Reading the mutations in a minibinder against an olive cadherin domain protein

The starting design is an 86-residue minibinder with two helices and three strands. It sits with its strands and first helix against a cadherin domain-containing protein from Olea europaea subsp. europaea.

Target sequence, possibly just one domain of the protein: MGLIHVCLLNGSQVSLVLIDRSCGYLRFVDTVMKEFSFDPAKVAVTMKYVLNSDLPPITIKSDENVLSYMVLKDMSHDPAKYPIRIEVTTADIEKQPIALSIDVQSNEHGFH

Starting binder: SEKEVIKLIKKFKKELKKRFKEIGLKVYMKAEQDESGKIIIFVNFYVDLDDKELIRKAYKIVEELYEKYFGENEELFEVLRQQISN

In silico complex, binder last:
């Protein structure tokens, strides 16, 4: 049994939880949802962390991403390092139009 | 077109609910467009996280439907599976 401290950020809320280093993605998501009392029928989450300031945030979205994160945390020995920012989505696609806009410099569709 | 994309997503959702009902699961779908313009589809369902066979069946349904509806447009779409144990 090996537990890793994981610092979770939900807006201004900060939570430090213990998660098994062998945890899979679904159980990781379950832990996050329960910590903040999110209802998966109403809410989806995106989990991101910053490796360093030169890189865009890294998204945790697979078992491999969780494993990579846990190895990184295990090497750091700092319970608060690499906090995971939680982004919450409540949108119902049937009730909200989706804009298909892409960066103007790279999108020919936007110039017709 | 934007209308065609919305139609694909609605067809995906309808068939997703049908296939999940057949294996005894309720499924919920959310969607957002990320900073790059890619559409992220979240597929959420309640399942016992220790029921590996049922989870495998659920994942297979999602994978098959993703390929069917979005396989030709992989640059524009991503599907994330999120699930909670009760």
């Amino acid at each position: 049994m090996g537990l890793i401290h994981v610092c979770l950020l939900n807006g201004s809320q900060v939570s430090l939880v213990l998660i098994d280093r062998s945890c899979g993605y679904l159980r990781f998501v379950d832990t996050v949802m329960k910590e903040f009392s999110f209802d998966p029928a109403k809410v989806a989450v995106t989990m991101k962390y910053v490796l360093n300031s030169d890189l865009p945030p890294i998204t945790i979205k697979s078992d491999e991403n969780v494993l990579s994160y846990m190895v990184l945390k295990d090497m750091s020995h700092d319970p608060a390092k690499y906090p995971i920012r939680i982004e919450v989505t409540t949108a119902d696609i049937e009730k909200q139009p989706i804009a298909l806009s892409i960066d103007v410099q790279s999108n020919e569709h936007g110039f017709h | 077109s934007e209308k065609e994309v919305i139609k694909l997503i609605k067809k995906f959702k309808k068939e997703l609910k049908k296939r999940f009902k057949e294996i005894g699961l309720k499924v919920y779908m959310k969607a957002e467009q990320d900073e790059s313009g890619k559409i992220i589809i979240f597929v959420n369902f309640y399942v016992d996280l220790d029921d590996k066979e049922l989870i495998r069946k659920a994942y297979k349904i999602v994978e098959e439907l993703y390929e069917k509806y979005f396989g030709e447009n992989e640059e524009l779409f991503e599907v994330l599976r999120q699930q909670i144990s009760n």

The binder's first helix meets target I93, E94, I98 and L100. Its strands cover the target's D39 to A44 stretch and reach T89 and K61, while binder L49, D50, I55 and Y59 gather around target L26 and R27. All structures and binding effects here are computed estimates that would need testing at the bench.

Mutations are always in the binder, and each variant is compared with the parent sequence, meaning the best design up to that point.

1. E2R and E32Q replace a first-helix glutamate resting on target I98 and a first-strand glutamate that hydrogen-bonds to target T89. The mutations leave predicted affinity about the same, so the parent stays. Q32 keeps the T89 bond, as an amide readily can, while R2 finds no lasting partner. The binder shifts, gaining a bond from S85 to target K34 and losing one from Q33 to target A99, changes that may offset each other.

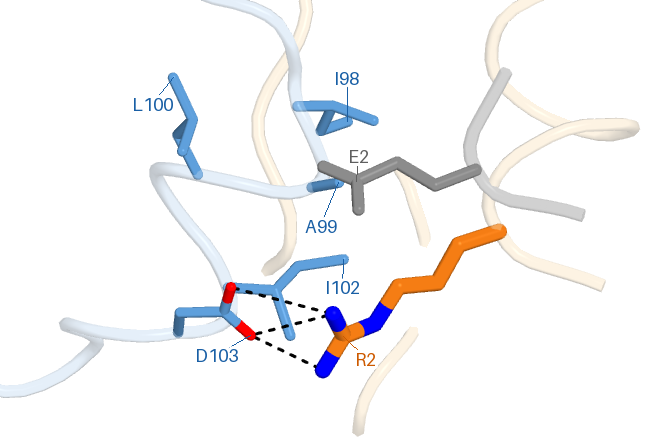
E2R near target I98, A99 and L100, with the old side chain gray, the new one orange and target residues blue. Each close-up shows one of several predicted models, with close polar atoms joined by dashes; only those that persist from model to model count as bonds in the text.

2. E72K changes a loop residue with no stable target contact, and I84V shortens a third-strand residue that grazes target V29 and D30. In predicted binding, the pair is an improvement over the parent, and both carry forward. K72 now lies against target Q105, and V84 nestles against target M33, K34 and P40. The smaller valine may fit that patch better, though neither mutation can be credited alone.

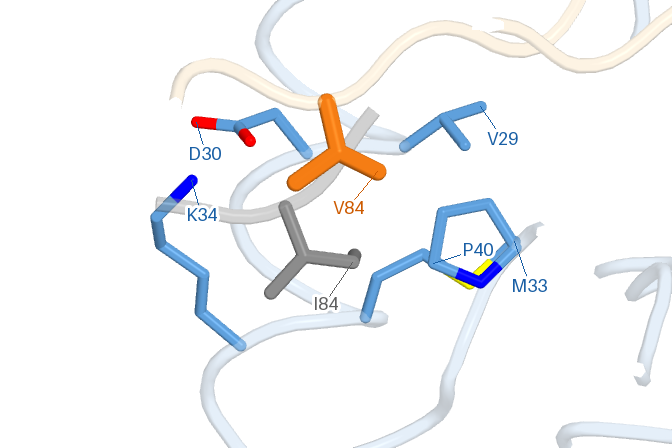
I84V with target V29, D30, M33, K34 and P40.

3. E32L, K68L and R81A come together. E32 bonds to target T89, K68 in the second helix has no steady partner, and R81 in the third strand brushes target Y25 and L26. This variant's modelled binding falls far short of the parent's, and it is dropped. No reliable bound arrangement emerges, so contacts cannot tell us which mutation is responsible.

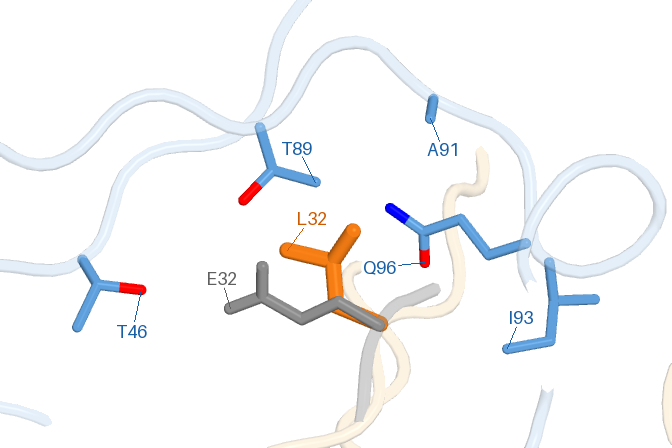
E32L overlaid on the earlier design's pose, near target T46, T89 and I93.

4. E2K reverses the charge of a residue that touches target I98 and hydrogen-bonds to its backbone. Predicted affinity probably stays level, and the parent is kept. K2 gives up the hydrogen bond but lies across target I98 and L100, so the lysine's long carbon chain may make up the difference.

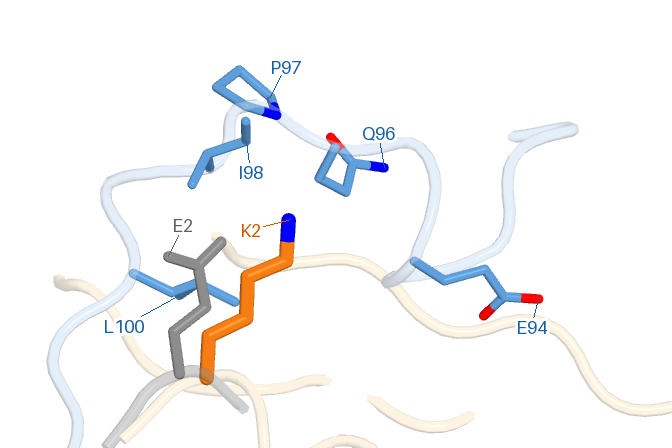
E2K beside target P97, I98 and L100.

5. E32K reverses the charge of the glutamate bonded to target T89. From what the model says, it likely enhances binding, and it joins the parent sequence. K32 hydrogen-bonds to target T46 and forms a salt bridge with target E87, although binder Y59 loses touch with target L26. A long side chain without negative charge plausibly suits these threonines and their acidic neighbour better than glutamate does.

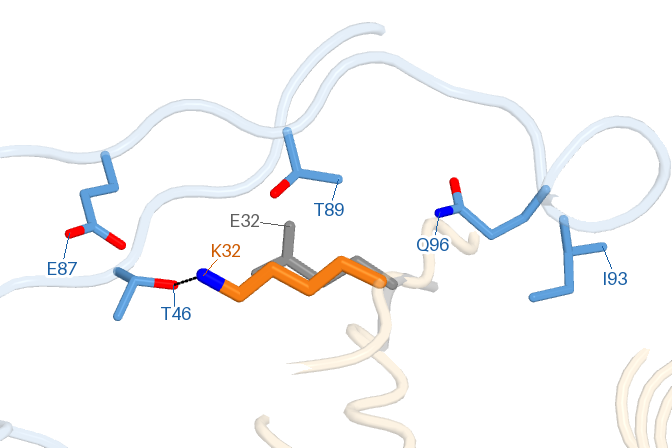
E32K with target T46, E87 and T89.

6. E2K, I40Q and S85T are combined. E2 now rests on target L100, second-strand I40 has no stable target contact, and loop residue S85 hydrogen-bonds to target D30 and K34 through both backbone and side chain. The mutations severely compromise predicted affinity and are not kept. K2 stays on L100, Q40 grazes target T46, and T85 bonds to D30 and touches target P40 but loses the K34 bonds. Binder Q82 also leaves target M33. These losses may contribute, but the blame cannot be divided.

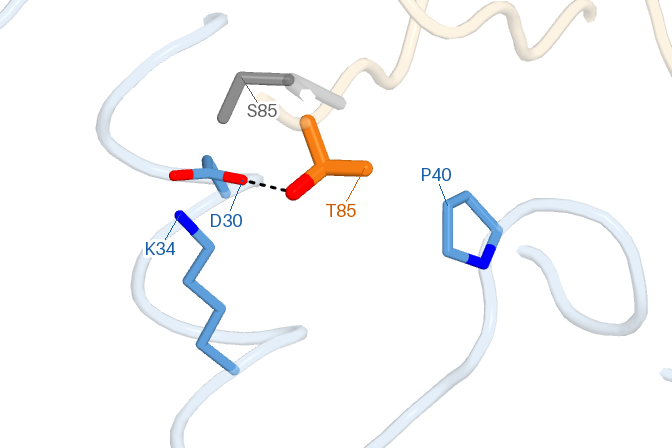
S85T with target D30, K34 and P40.

7. S1V alters the binder's first residue, which skims target D103 and V104, and L80D replaces a third-strand leucine lying against target K61. In predicted binding this is a large step backward, so the parent stands. V1 only brushes target I102, D80 hydrogen-bonds to target Y25, and binder Q82 comes off target M33. Losing leucine's nonpolar contact with the lysine is a reasonable suspect, though it is not tested separately.

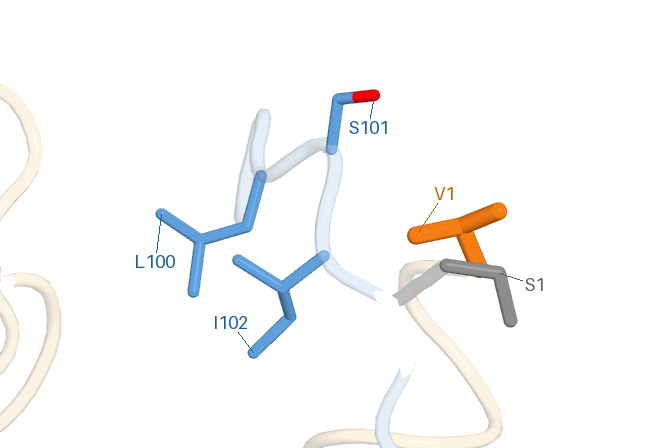
S1V near target L100, S101 and I102.

8. E2K, I6V and A31G change the first helix and strand, where E2 touches target L100, I6 grazes target I98 and A31 sits on target I93. The variant outperforms the parent in computed binding, and all three carry forward. G31 makes a backbone-to-backbone hydrogen bond with target A91 and also bonds to target Q96. K2 rests on I98, V6 makes only glancing contact, and binder I39 picks up target I93. Removing the alanine methyl may let the backbones approach, although A31G is not isolated here.

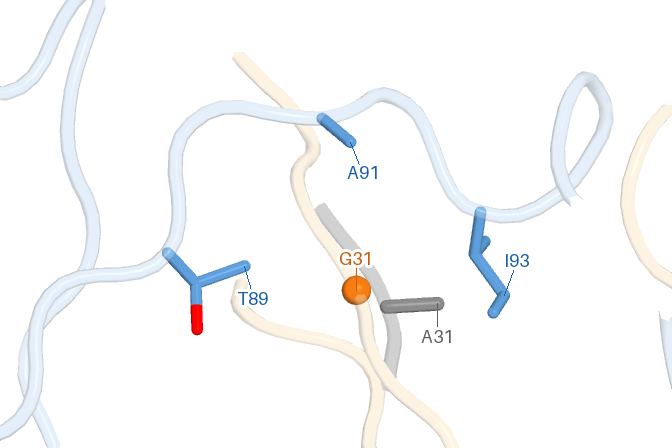
A31G with target T89, A91 and I93.

9. R81I replaces an arginine that skims target Y25, and S85T alters the serine bonded to target D30 and K34. Predicted affinity probably sinks far below the parent's, and neither is kept. I81 only brushes target Y25 and L26, while T85 loses the side-chain bond to K34. Target L26 exchanges contact with binder L49 for Y59. These modest changes do not fully explain so large a drop.

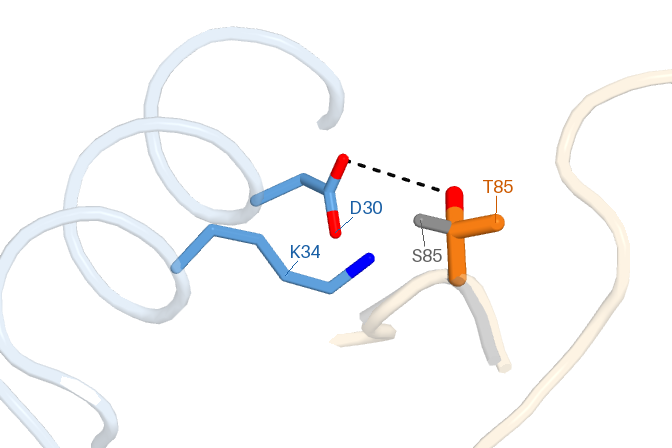
S85T, from the variant with R81I, beside target D30 and K34.

10. S85T alone adds a methyl group to the serine that holds target D30 and K34. According to the model it likely diminishes binding, so serine stays. T85 retains only a backbone bond to D30, while binder K2 gains contact with target L100. In this background, the branched side chain may have trouble placing its hydroxyl where serine does.

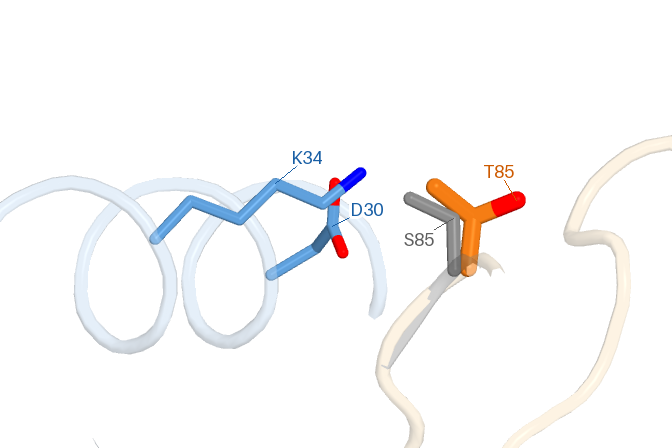
S85T with target D30 and K34.

11. I40Q alone puts a polar side chain at a second-strand position with no lasting target contact. The mutation sharply compromises predicted affinity and is discarded. Q40 has no steady partner either, and binder Q82 loses target M33. An indirect effect on the binder's own packing is possible, but the contacts do not establish it.

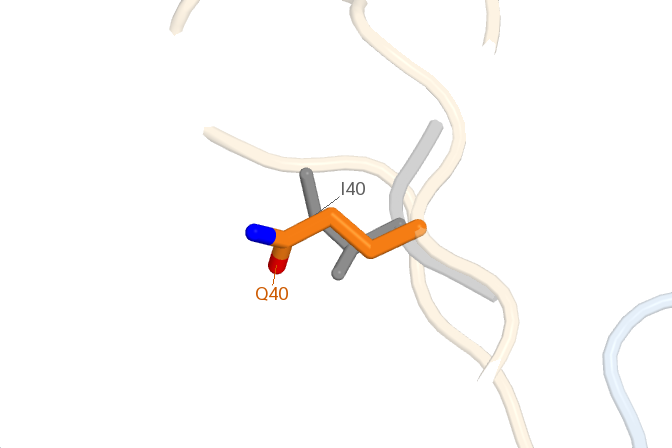
I40Q, with no target residue close enough to draw.

12. E78Y replaces the third-strand glutamate that lies against target K61 and forms a salt bridge with it. For modelled binding this is a major step backward, and the parent keeps E78. The variant cannot be placed on the target with confidence. Tyrosine is bulky and uncharged, so losing the charge pair or crowding the site is the likely cause.

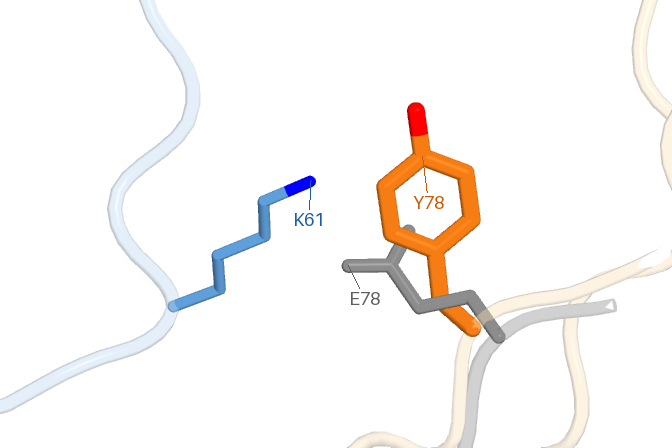
E78Y overlaid on the earlier design's pose, beside target K61.

13. I40Q and S85T are paired, changing the isoleucine without a target partner and the serine bonded to target D30 and K34. Predicted binding parallels that of the parent, which stays. Q40 still makes no steady contact, and T85 keeps the backbone bonds to both target residues but neither side-chain bond. Each mutation is unfavorable alone, and the contacts do not explain why the pair is tolerated. Serine's side-chain bonds are apparently not always required.

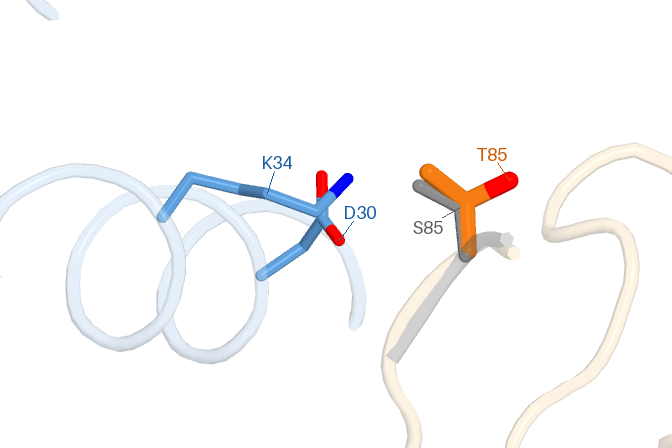
S85T, from the variant with I40Q, beside target D30 and K34.

14. E63D shortens a second-helix residue with no stable target contact, while S85T again changes the partner of target D30 and K34. Computed affinity probably falls below the parent's, and both are dropped. D63 finds no partner, T85 keeps only the backbone bonds, and binder K2 gains target L100. Position 85 bonds just as it does in the previous variant, so those bonds alone cannot account for the different result.

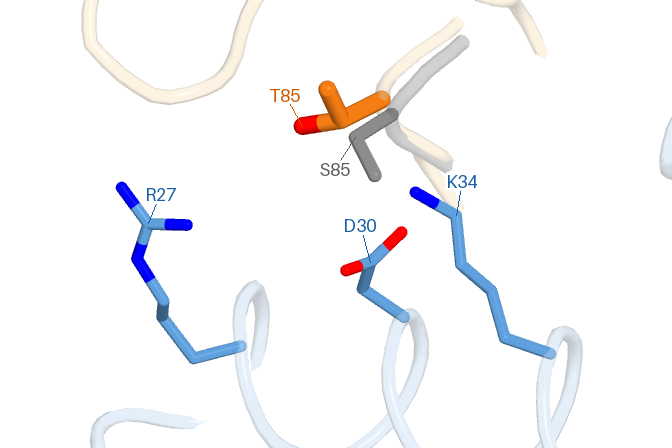
S85T, from the variant with E63D, near target R27, D30 and K34.

15. K7T, K32S and Y46V shorten three side chains. First-helix K7 has no steady partner, K32 engages target T46 and E87, and second-strand Y46 bonds to target D39 while lying on target P40. The model suggests greatly diminished binding, so the parent is unchanged. S32 merely grazes target T89 and I93, and V46 hardly reaches P40. The binder shifts, with Q33 losing target A99 and L49 losing target L26. The shorter residues at 32 and 46 probably cannot span the gap, though their effects are not separated.

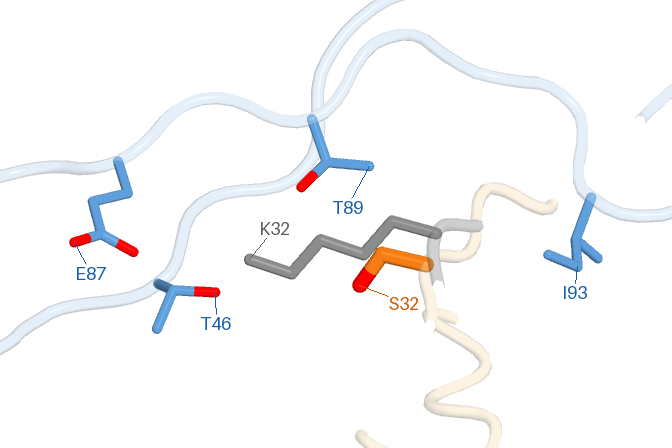
K32S with target T46, E87, T89 and I93.

16. K32L swaps the lysine bonded to target T46 and E87 for a nonpolar residue. The mutation spares predicted affinity, and the parent retains K32. L32 rests on target T89, while binder F42 gains contact with target T46. Nonpolar packing seems able to replace the polar bonds, so the salt bridge is optional. This also hints that leucine here is not the main problem in variant 3, although the parents differ.

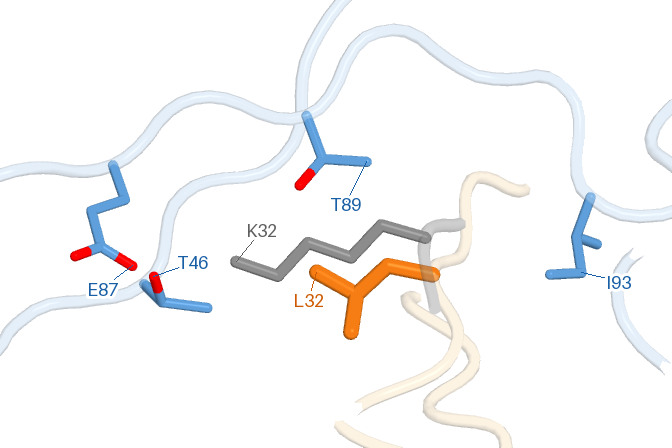
K32L with target T46, E87, T89 and I93.

17. Y69T removes an aromatic ring from the second helix, at a position with no stable target contact. In predicted binding it is a large step backward, and it is not kept. No dependable bound arrangement is found, so contacts offer no explanation. The tyrosine may support the binder's own fold.

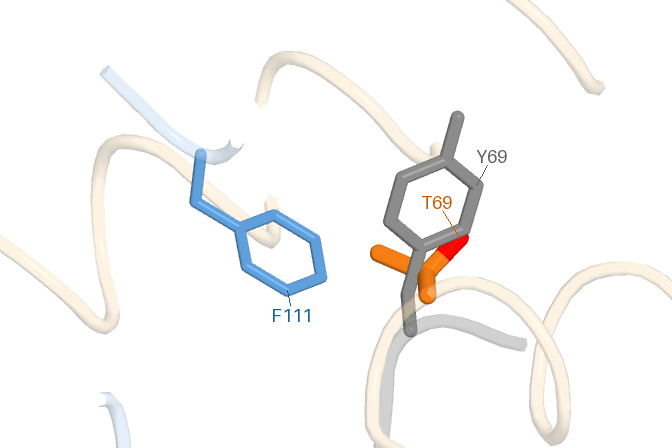
Y69T overlaid on the earlier design's pose, with target F111.

The best design overall is variant 8, carrying E2K, I6V, A31G, E32K, E72K and I84V. Its predicted binding is far better than the starting design's, and its interface is modelled with confidence.

Final binder: SKKEVVKLIKKFKKELKKRFKEIGLKVYMKGKQDESGKIIIFVNFYVDLDDKELIRKAYKIVEELYEKYFGKNEELFEVLRQQVSN

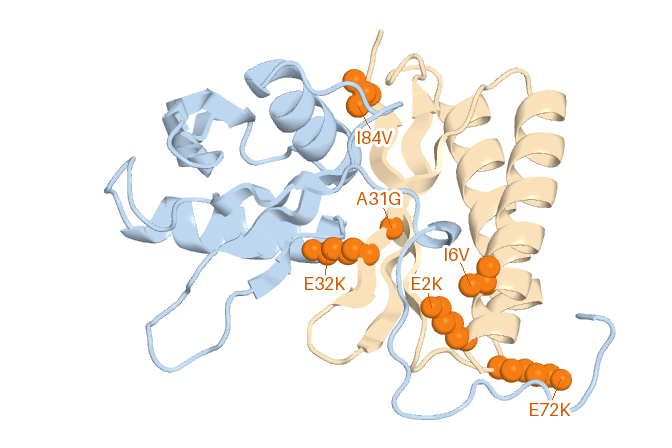
The final complex, with the target pale blue, the binder pale orange and side chains that differ from the start as orange spheres.

For this target, the predictions favor a binder that engages both the folded surface and the long segment from T90 to Q105. Along that segment, nonpolar binder residues V5, I9, I39 and L76 meet target I93, I98, L100, I102 and V104, while binder K13 and K30 pair with target E94 and D92. Glycine at binder position 31 goes with close backbone pairing, though its benefit is seen only alongside other mutations. Position 2 accepts either charge.

On the folded surface, the predictions favor lysine or leucine at binder position 32, near target T46, E87 and T89, and glutamate at 78 against target K61. The best design also keeps leucine at 80 on that lysine, N44 and Y46 bonded to the target's D39 to V43 loop, and D50 paired with target R27. Binder Q82, a compact V84 and S85 hold the target helix around D30, M33 and K34, with serine generally safer than threonine at 85.

The predictions argue against tyrosine at 78 and, on evidence from combined mutations only, against aspartate at 80, replacing R81, or shortening 32 and 46 together. They also favor keeping binder I40 and Y69, where single polar substitutions are costly even though neither residue steadily touches the target.